# Reshaping a minibinder for a clostridial DUF3502 protein

The target was a DUF3502 domain-containing protein from Clostridia, possibly just one domain of it. Its site was mostly helical, with aromatic and aliphatic side chains flanked by acidic ones.

Target sequence: MSIGCIPQKDLGFSFDMTPVQTEYAQMQAVEQEYFNPITNGLVEYDEAIDEALKKLDEAGIDCFLEEYQKQFNAFYESKNK

Starting binder, 88 residues: QSSSSSSSSSSSSIISSFFKFIKKNFKKIIKFVLDLFKELDPEREALREERRSPREFIRLVRMFRRQGYSYMEAILKALTVFLEAALA

The predicted pose of the binder on its target:
Amino acid sequence: MSIGCIPQKDLGFSFDMTPVQTEYAQMQAVEQEYFNPITNGLVEYDEAIDEALKKLDEAGIDCFLEEYQKQFNAFYESKNK
Amino acid sequence: QSSSSSSSSSSSSIISSFFKFIKKNFKKIIKFVLDLFKELDPEREALREERRSPREFIRLVRMFRRQGYSYMEAILKALTVFLEAALA
Repeated sequence: MSIGCIPQKDLGFSFDMTPVQTEYAQMQAVEQEYFNPITNGLVEYDEAIDEALKKLDEAGIDCFLEEYQKQFNAFYESKNK
Repeated sequence: QSSSSSSSSSSSSIISSFFKFIKKNFKKIIKFVLDLFKELDPEREALREERRSPREFIRLVRMFRRQGYSYMEAILKALTVFLEAALA
């Protein structure tokens, strides 16, 4: 299916959000409330983007990314078995 | 691969640095992605960015967004594809 240098995109790592379900739910709410209006053209990008990013920080993106990294490390270790 | 055991410590450092960079610059990465989606003047921006822009990265983000992933997940998944390629 995938040709060239890059294999199929999603076949390797699959993130499990269970350990960060709270952060994930909060980030989803931020996306719906702050990001979707931007992409749907309902608000001005230049006026809305900074607040959207601020809300994303408050939702716990750092914790989410930390868990993502942990799971990728575990995936990479199991791939090397 | 199971016989190649030396990559574990080196790869872990690469992974940590990659995610540290992402965490530090994630707002810029999101803003960059949304600017490209928001600024739809192909004559002005797309033509110039075609040589300088990460076309493959943006294509992956769009693909994951179409699959229903959030912006952050789509960006992370696209970045993960590049990380996997760099580690291979």

All structures and binding effects here were computed, not measured, and may be mistaken.

The binder met the target mainly through its first and fourth helices. Each design made a few swaps in the parent sequence, meaning the best binder up to that point. Swapped residues were always the binder's, and the partners they touched were the target's.

## F26Q, K27V and V81M

In helix 1, Phe26 rested on the target's Ile61 and Leu65, while Lys27 touched Leu53 and paired with Asp57. Val81 had no steady partner. With these swaps in place, the binder was predicted to fall far below the parent sequence. No reliable pose emerged; losing both a hydrophobic ring and a salt bridge may have been too costly.

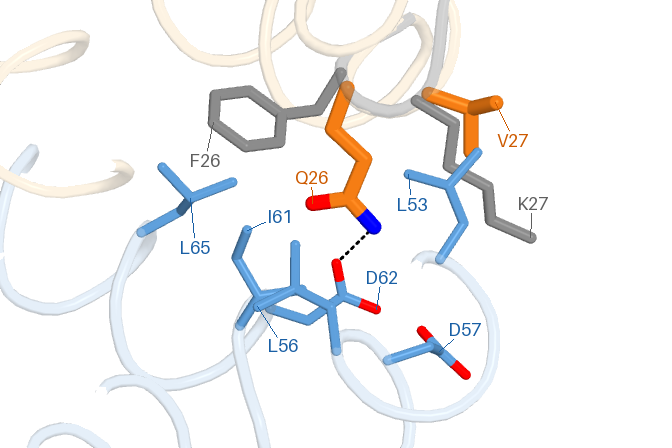
F26Q and K27V near the target's Leu53, Asp57, Ile61 and Leu65, with old side chains gray, new ones orange and target residues blue. Only one of the repeated predictions is pictured each time, with dashes for its possible hydrogen bonds; a bond that most other predictions lack is treated as absent in the text.

## K38I, R65Q and Y71F

Lys38 touched the target's Tyr45, Arg65 paired with Glu31, and Tyr71 met Glu31 and Thr39. The swaps left predicted binding about the same. Gln65 only grazed Glu31, but Ile38 kept Tyr45 and Phe71 kept a backbone hydrogen bond to Glu31. The salt bridge seemed dispensable here.

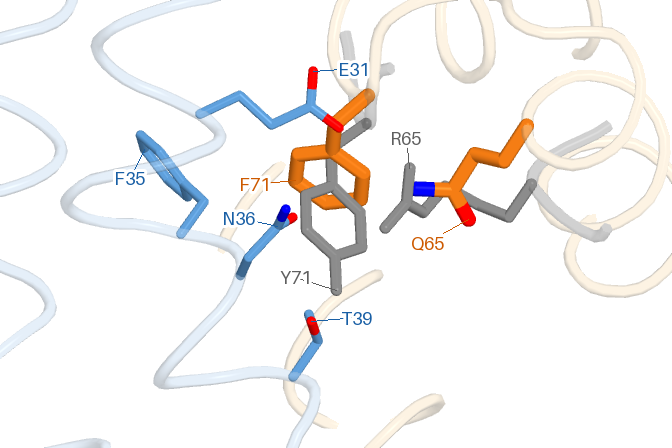
Y71F and R65Q near the target's Glu31 and Thr39.

## K27F, D35Y and E84Y

Lys27 paired with the target's Asp57, Asp35 touched Tyr45, and Glu84 met Phe72 and hydrogen-bonded to Phe13's backbone. This variant's computed binding resembled the parent's. Tyr35 lost contact, while Phe27 reached Ile61 and Tyr84 spread across Leu11, Phe72 and Tyr76. Added packing perhaps offset lost polar bonds.

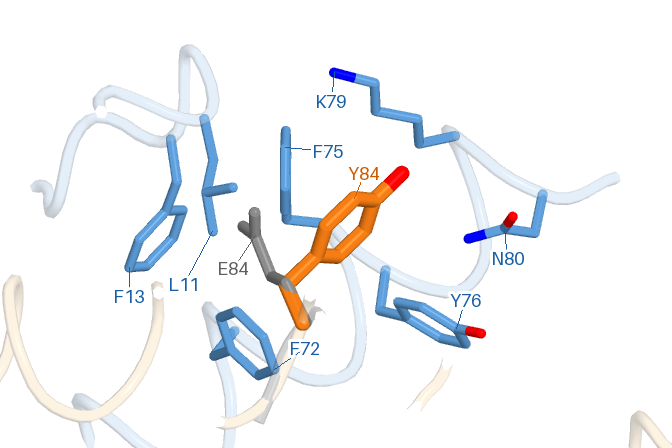
E84Y near the target's Leu11, Phe72 and Tyr76.

## F64Y and Y71W

The binder's Phe64 had no steady partner, and Tyr71 lay against the target's Glu31 and Thr39. The model put this design on par with the parent. Tyr64 stayed unengaged and Trp71 kept the same partners, suggesting room for different rings at 71.

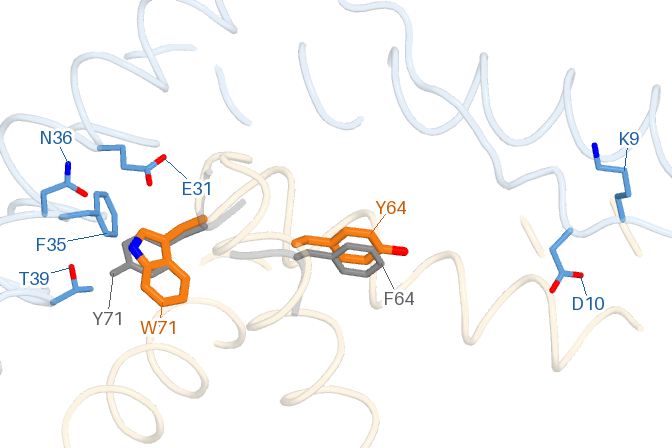
Y71W and F64Y near the target's Lys9, Glu31 and Thr39.

## F19N and L76V

Phe19 covered the target's Tyr68, Gln69 and Phe72, and Leu76 nestled against Phe64, Leu65 and Tyr68. With both replaced, the binder was predicted to underperform badly, and could not be placed reliably. Smaller side chains probably left this hydrophobic surface poorly covered.

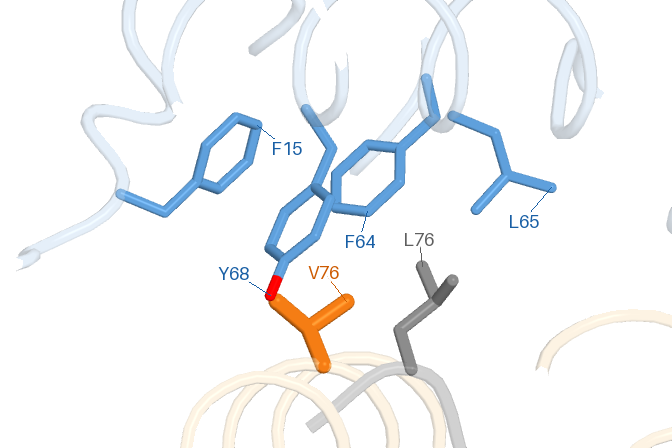
L76V near the target's Phe64, Leu65 and Tyr68.

## K38H, F64L and L76A

Lys38 touched the target's Tyr45, the binder's Phe64 was unengaged, and Leu76 filled its hydrophobic patch. The swaps impaired predicted binding. His38 shifted to Ile38 and Thr39, Leu64 stayed free, and Ala76 retained only Tyr68. Lost packing at 76 was the likeliest cause.

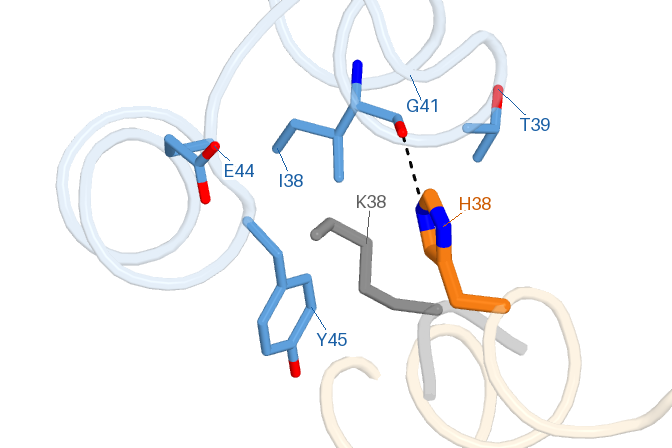
K38H near the target's Ile38, Thr39 and Tyr45.

## K23M and E73K

Lys23 leaned on the target's Leu65, and Glu73 hydrogen-bonded to Tyr24. This variant was predicted to be a far weaker binder, with no dependable pose. Removing a positive charge near the target's Glu66, or reversing the charge beside Tyr24, could have been responsible.

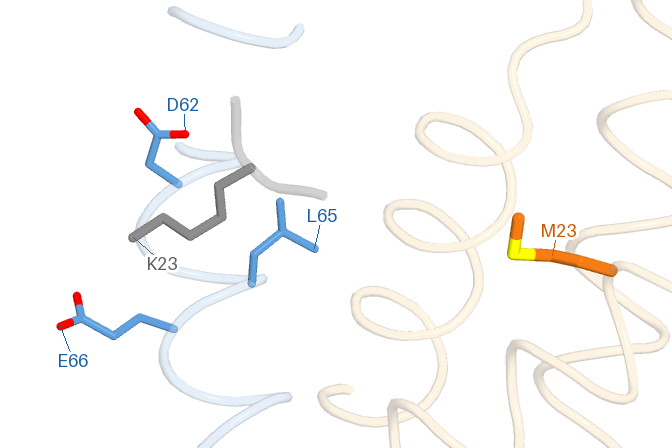
K23M laid onto the earlier design's pose, near the target's Leu65 and Glu66.

## S2N, S16E and I58V

Ser16 brushed the target's Gln69, while Ser2 and Ile58 had no steady partners. Modelled binding came out level with the parent's. Glu16 gained a hydrogen bond to Gln69, which may have been worth little because water competes for such groups.

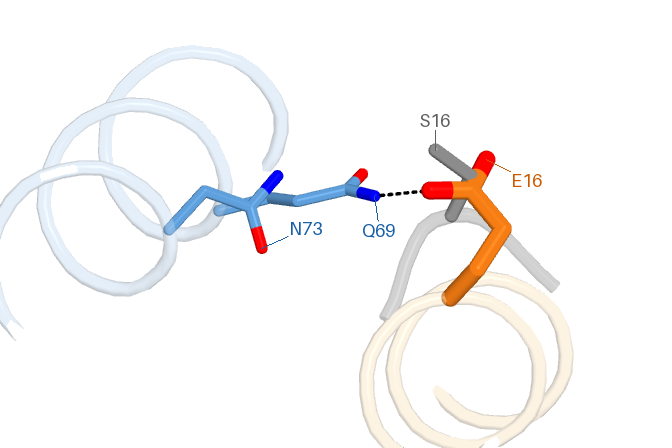
S16E near the target's Gln69 and Asn73.

## F19W, F32Y and T80L

Phe19 covered the target's Tyr68, Gln69 and Phe72, and Phe32 was unengaged. Thr80 touched Phe13 and Phe72 and hydrogen-bonded to Tyr68. With these swaps, the binder was predicted to outperform the parent, and it became the new parent sequence. Tyr32 stayed free, Trp19 kept the old partners, and Leu80 traded the hydrogen bond for packing against Tyr68. More nonpolar surface against these aromatic rings plausibly helped, though no single swap could be credited.

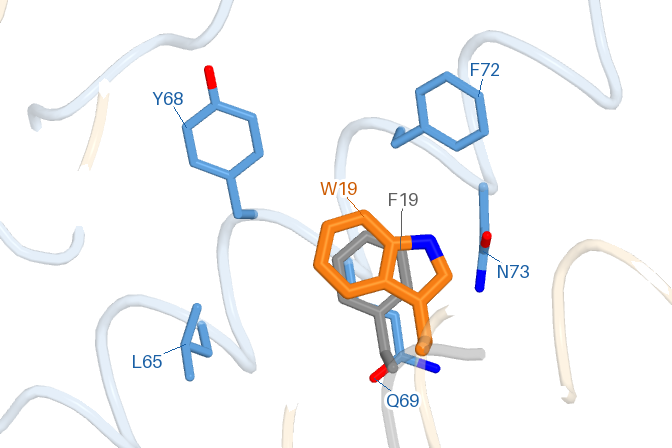
F19W near the target's Tyr68, Gln69 and Phe72.

## K23T, F64Y and L80F

Lys23 now paired with the target's Glu66 and hydrogen-bonded to Gln69. The binder's Phe64 was free, and Leu80 met Phe13, Tyr68 and Phe72. The swaps weakened predicted binding. Thr23 lost both polar bonds, Tyr64 only grazed Lys9, and Phe80 lost Phe13. Threonine was probably too short, and the ring may have fitted poorly.

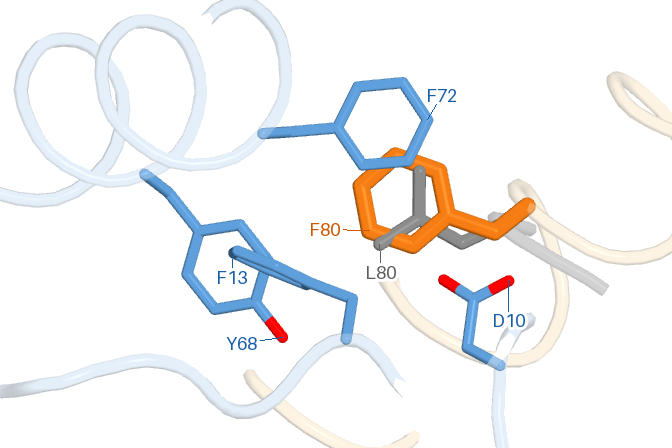
L80F near the target's Phe13, Tyr68 and Phe72.

## W19Y, L76F and K77A

Trp19 and Leu76 both pressed on the target's Tyr68 and its neighbors, while Lys77 paired with Asp10. This variant was computed to bind far more weakly, and gave no trustworthy pose. Reshaping two central side chains while removing a salt bridge may have spoiled the fit.

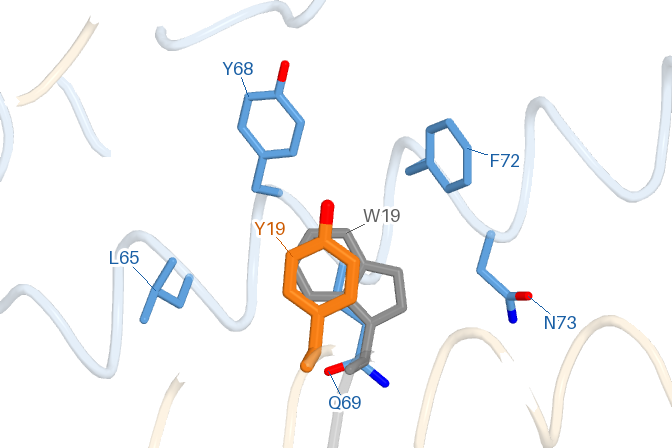
W19Y near the target's Tyr68, Gln69 and Phe72.

## L34M and S70M

Leu34 touched the target's Phe35 and Tyr45. Ser70, in the loop before helix 4, only skimmed Tyr24, Gln28 and Glu31. The model favored tighter binding, and both swaps were carried forward. Met34 added Thr39 and Ile49, while Met70 settled against Tyr24, Met27, Gln28 and Phe64. Long, flexible methionines apparently reached surface that the shorter residues had missed.

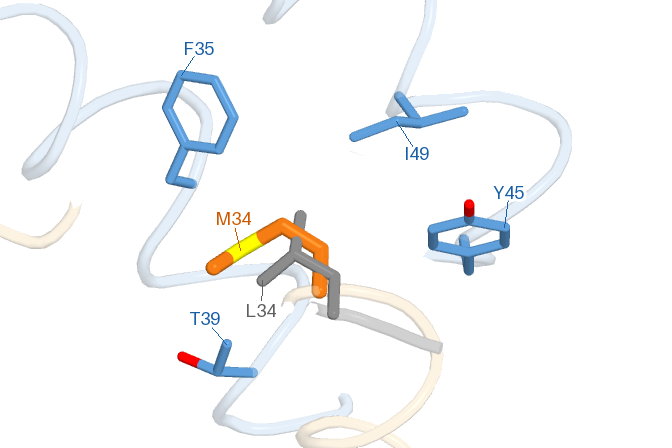
L34M near the target's Phe35, Thr39, Tyr45 and Ile49.

## K38V, Y71F and V81T

Lys38 touched the target's Tyr45, Tyr71 met Glu31 and Thr39, and Val81 now touched Leu11. With these swaps, the binder was predicted to underperform the parent. Val38 added Ile38, Phe71 exchanged Thr39 for Phe35, and Thr81 kept Leu11. The contacts did not explain the decline, and Y71F had been tolerated earlier.

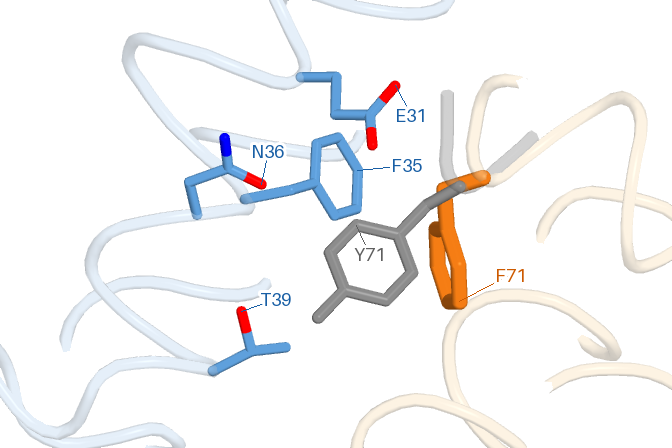
Y71F near the target's Glu31, Phe35 and Thr39.

## I15Y, W19I and D35M

Ile15 lay on the target's Phe72 and Tyr76, Trp19 spanned Tyr68, Gln69 and Phe72, and Asp35 touched Tyr45. The swaps sharply impaired predicted binding. Tyr15 added Leu11 and Met35 kept Tyr45, but Ile19 held only Gln69. Losing both aromatic partners at 19 was the probable cause.

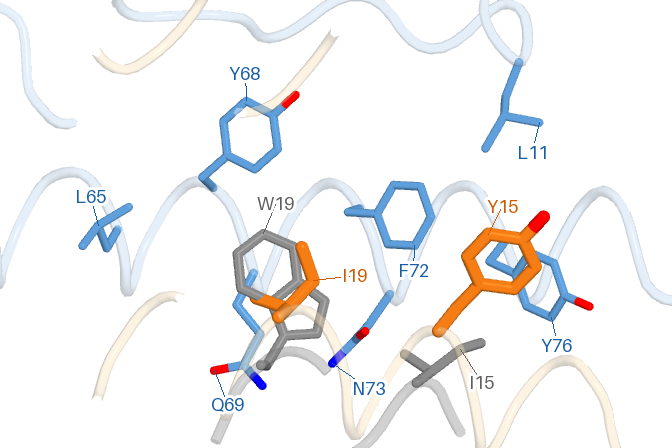
W19I and I15Y near the target's Tyr68, Gln69, Phe72 and Tyr76.

## K31A, D35R and L83T

Lys31 lay along the target's Ile49 and Leu53, with a backbone hydrogen bond to Tyr45. Asp35 touched Tyr45, and Leu83 touched Phe72. This variant was predicted to be a much weaker binder. Ala31 lost Leu53 and Thr83 disengaged, which apparently outweighed a new salt bridge from Arg35 to Asp46.

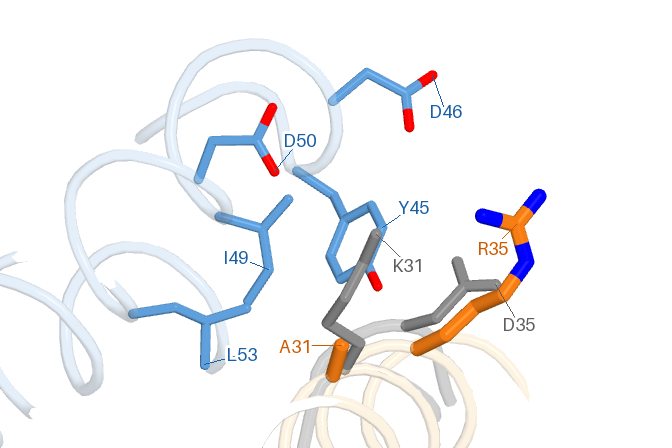
K31A and D35R near the target's Tyr45, Asp46, Ile49 and Leu53.

## R65H and L80Y

Arg65 paired with the target's Glu31, and Leu80 sat against Tyr68 and Phe72. The model pointed to looser binding. His65 kept a hydrogen bond to Glu31, but Tyr80 lost Tyr68, as did the binder's Glu73. Since Gln65 had been tolerated, suspicion fell on the bulky ring at 80.

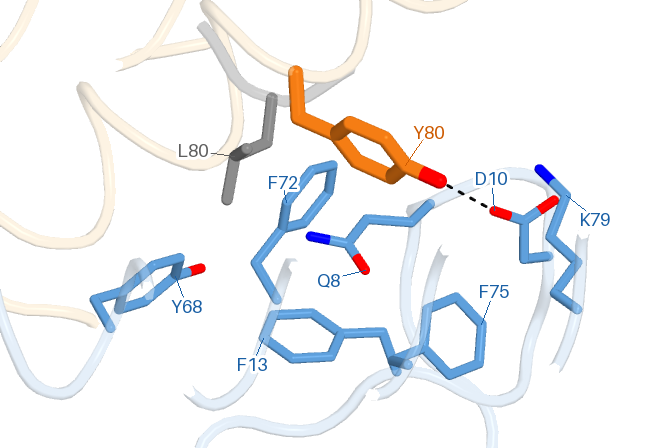
L80Y near the target's Phe13, Tyr68 and Phe72.

## S11K, S12K and E84M

Ser11 touched the target's Tyr76, Ser12 was unengaged, and Glu84 now touched only Leu11. With these swaps, the binder was predicted to beat the parent, and it took over that role. The lysines merely brushed Tyr76 and Glu77, whereas Met84 packed against Leu11, Phe72 and Tyr76. Methionine likely suited that hydrophobic patch, although added positive charge on the binder could also have helped against an acidic target.

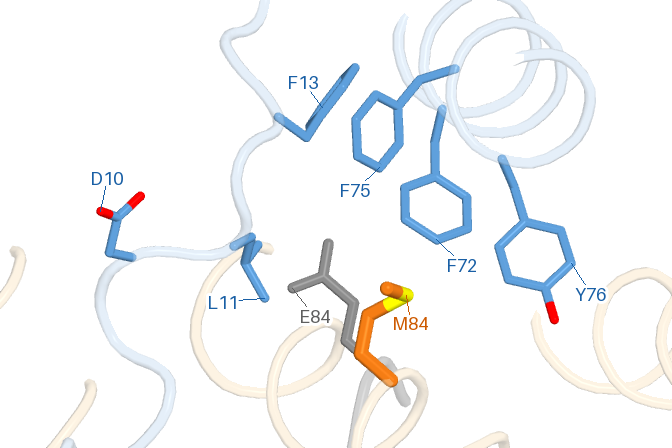
E84M near the target's Leu11, Phe72 and Tyr76.

## K27H, E56A and K77I

Lys27 touched the target's Leu53 and paired with Asp57. Glu56 was free, and Lys77 skimmed Leu11, Phe13 and Tyr68. The swaps reduced predicted binding. His27 kept Leu53 but only hydrogen-bonded to Asp57, while Ala56 and Ile77 found no firm partner. Losing the salt bridge may have mattered, since histidine lacked the extra packing Phe27 had supplied.

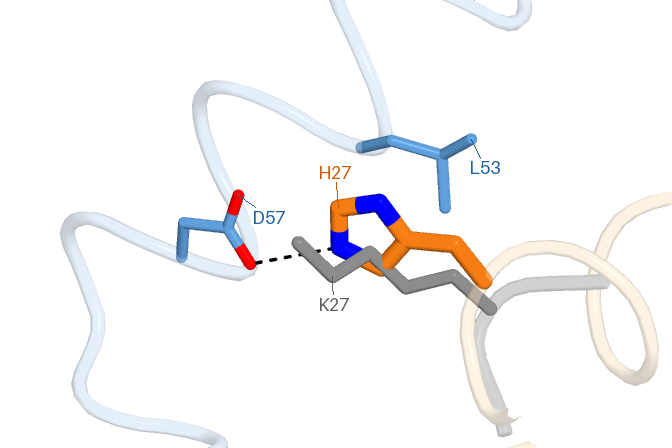
K27H near the target's Leu53 and Asp57.

## F37L, F64Y and V81T

Phe37 grazed the target's Thr39, the binder's Phe64 now touched Lys9, and Val81 touched Leu11. This variant was no different from the parent in predicted binding. Leu37 still skimmed Thr39, and Tyr64 and Thr81 brushed Leu11, suggesting tolerant positions at the rim.

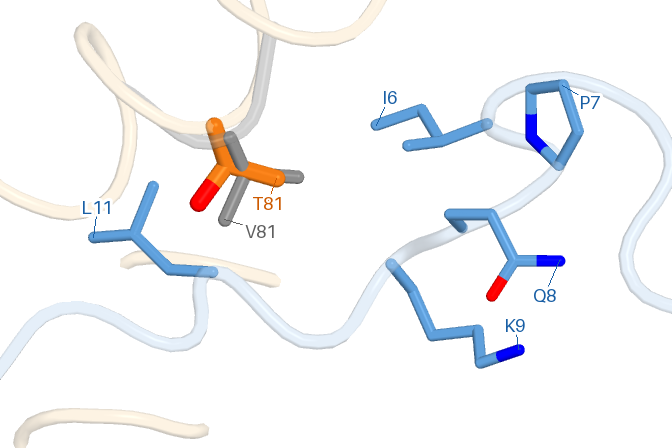
V81T near the target's Lys9 and Leu11.

## The combined swaps

The best design carried S11K, S12K, F19W, F32Y, L34M, S70M, T80L and E84M. It was predicted to bind far better than the starting binder, with a confidently modelled interface.

Final binder: QSSSSSSSSSKKSIISSFWKFIKKNFKKIIKYVMDLFKELDPEREALREERRSPREFIRLVRMFRRQGYMYMEAILKALLVFLMAALA

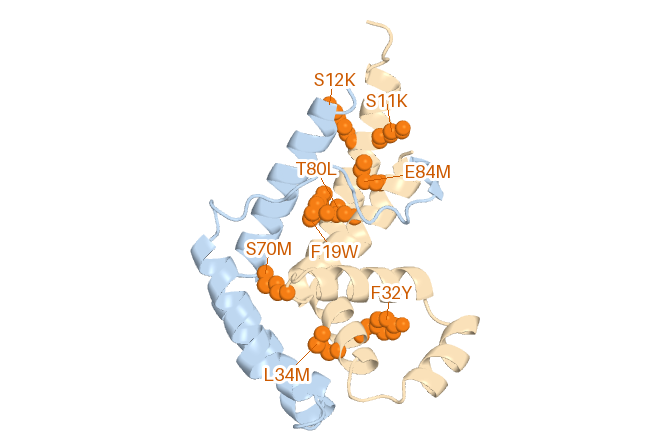
The final complex, with the target pale blue, the binder pale orange and side chains that differ from the start as orange spheres.

## What the target favored

Because swaps came in groups, preferences at single positions remained inferences. The predictions favored well-fitted hydrophobic cover of the target's Leu65, Tyr68 and Phe72, supplied by the binder's Trp19, Phe26 and leucines at 76, 80 and 83. They also favored flexible methionines at 34, 70 and 84, reaching toward the target's Ile49, Tyr24 and Tyr76, respectively.

Around that core, the preferred binder kept lysines at 23 and 27 for the target's Glu66 and Asp57, a long side chain at 31 for Ile49 and Leu53, and Glu73 for Tyr24 and Tyr68. Its positions 37, 64 and 81 appeared more forgiving.

The predictions argued against shrinking binder residues 19, 26 or 83, replacing Leu76, putting an aromatic ring at 80, or counting on a new polar bond to repay lost packing.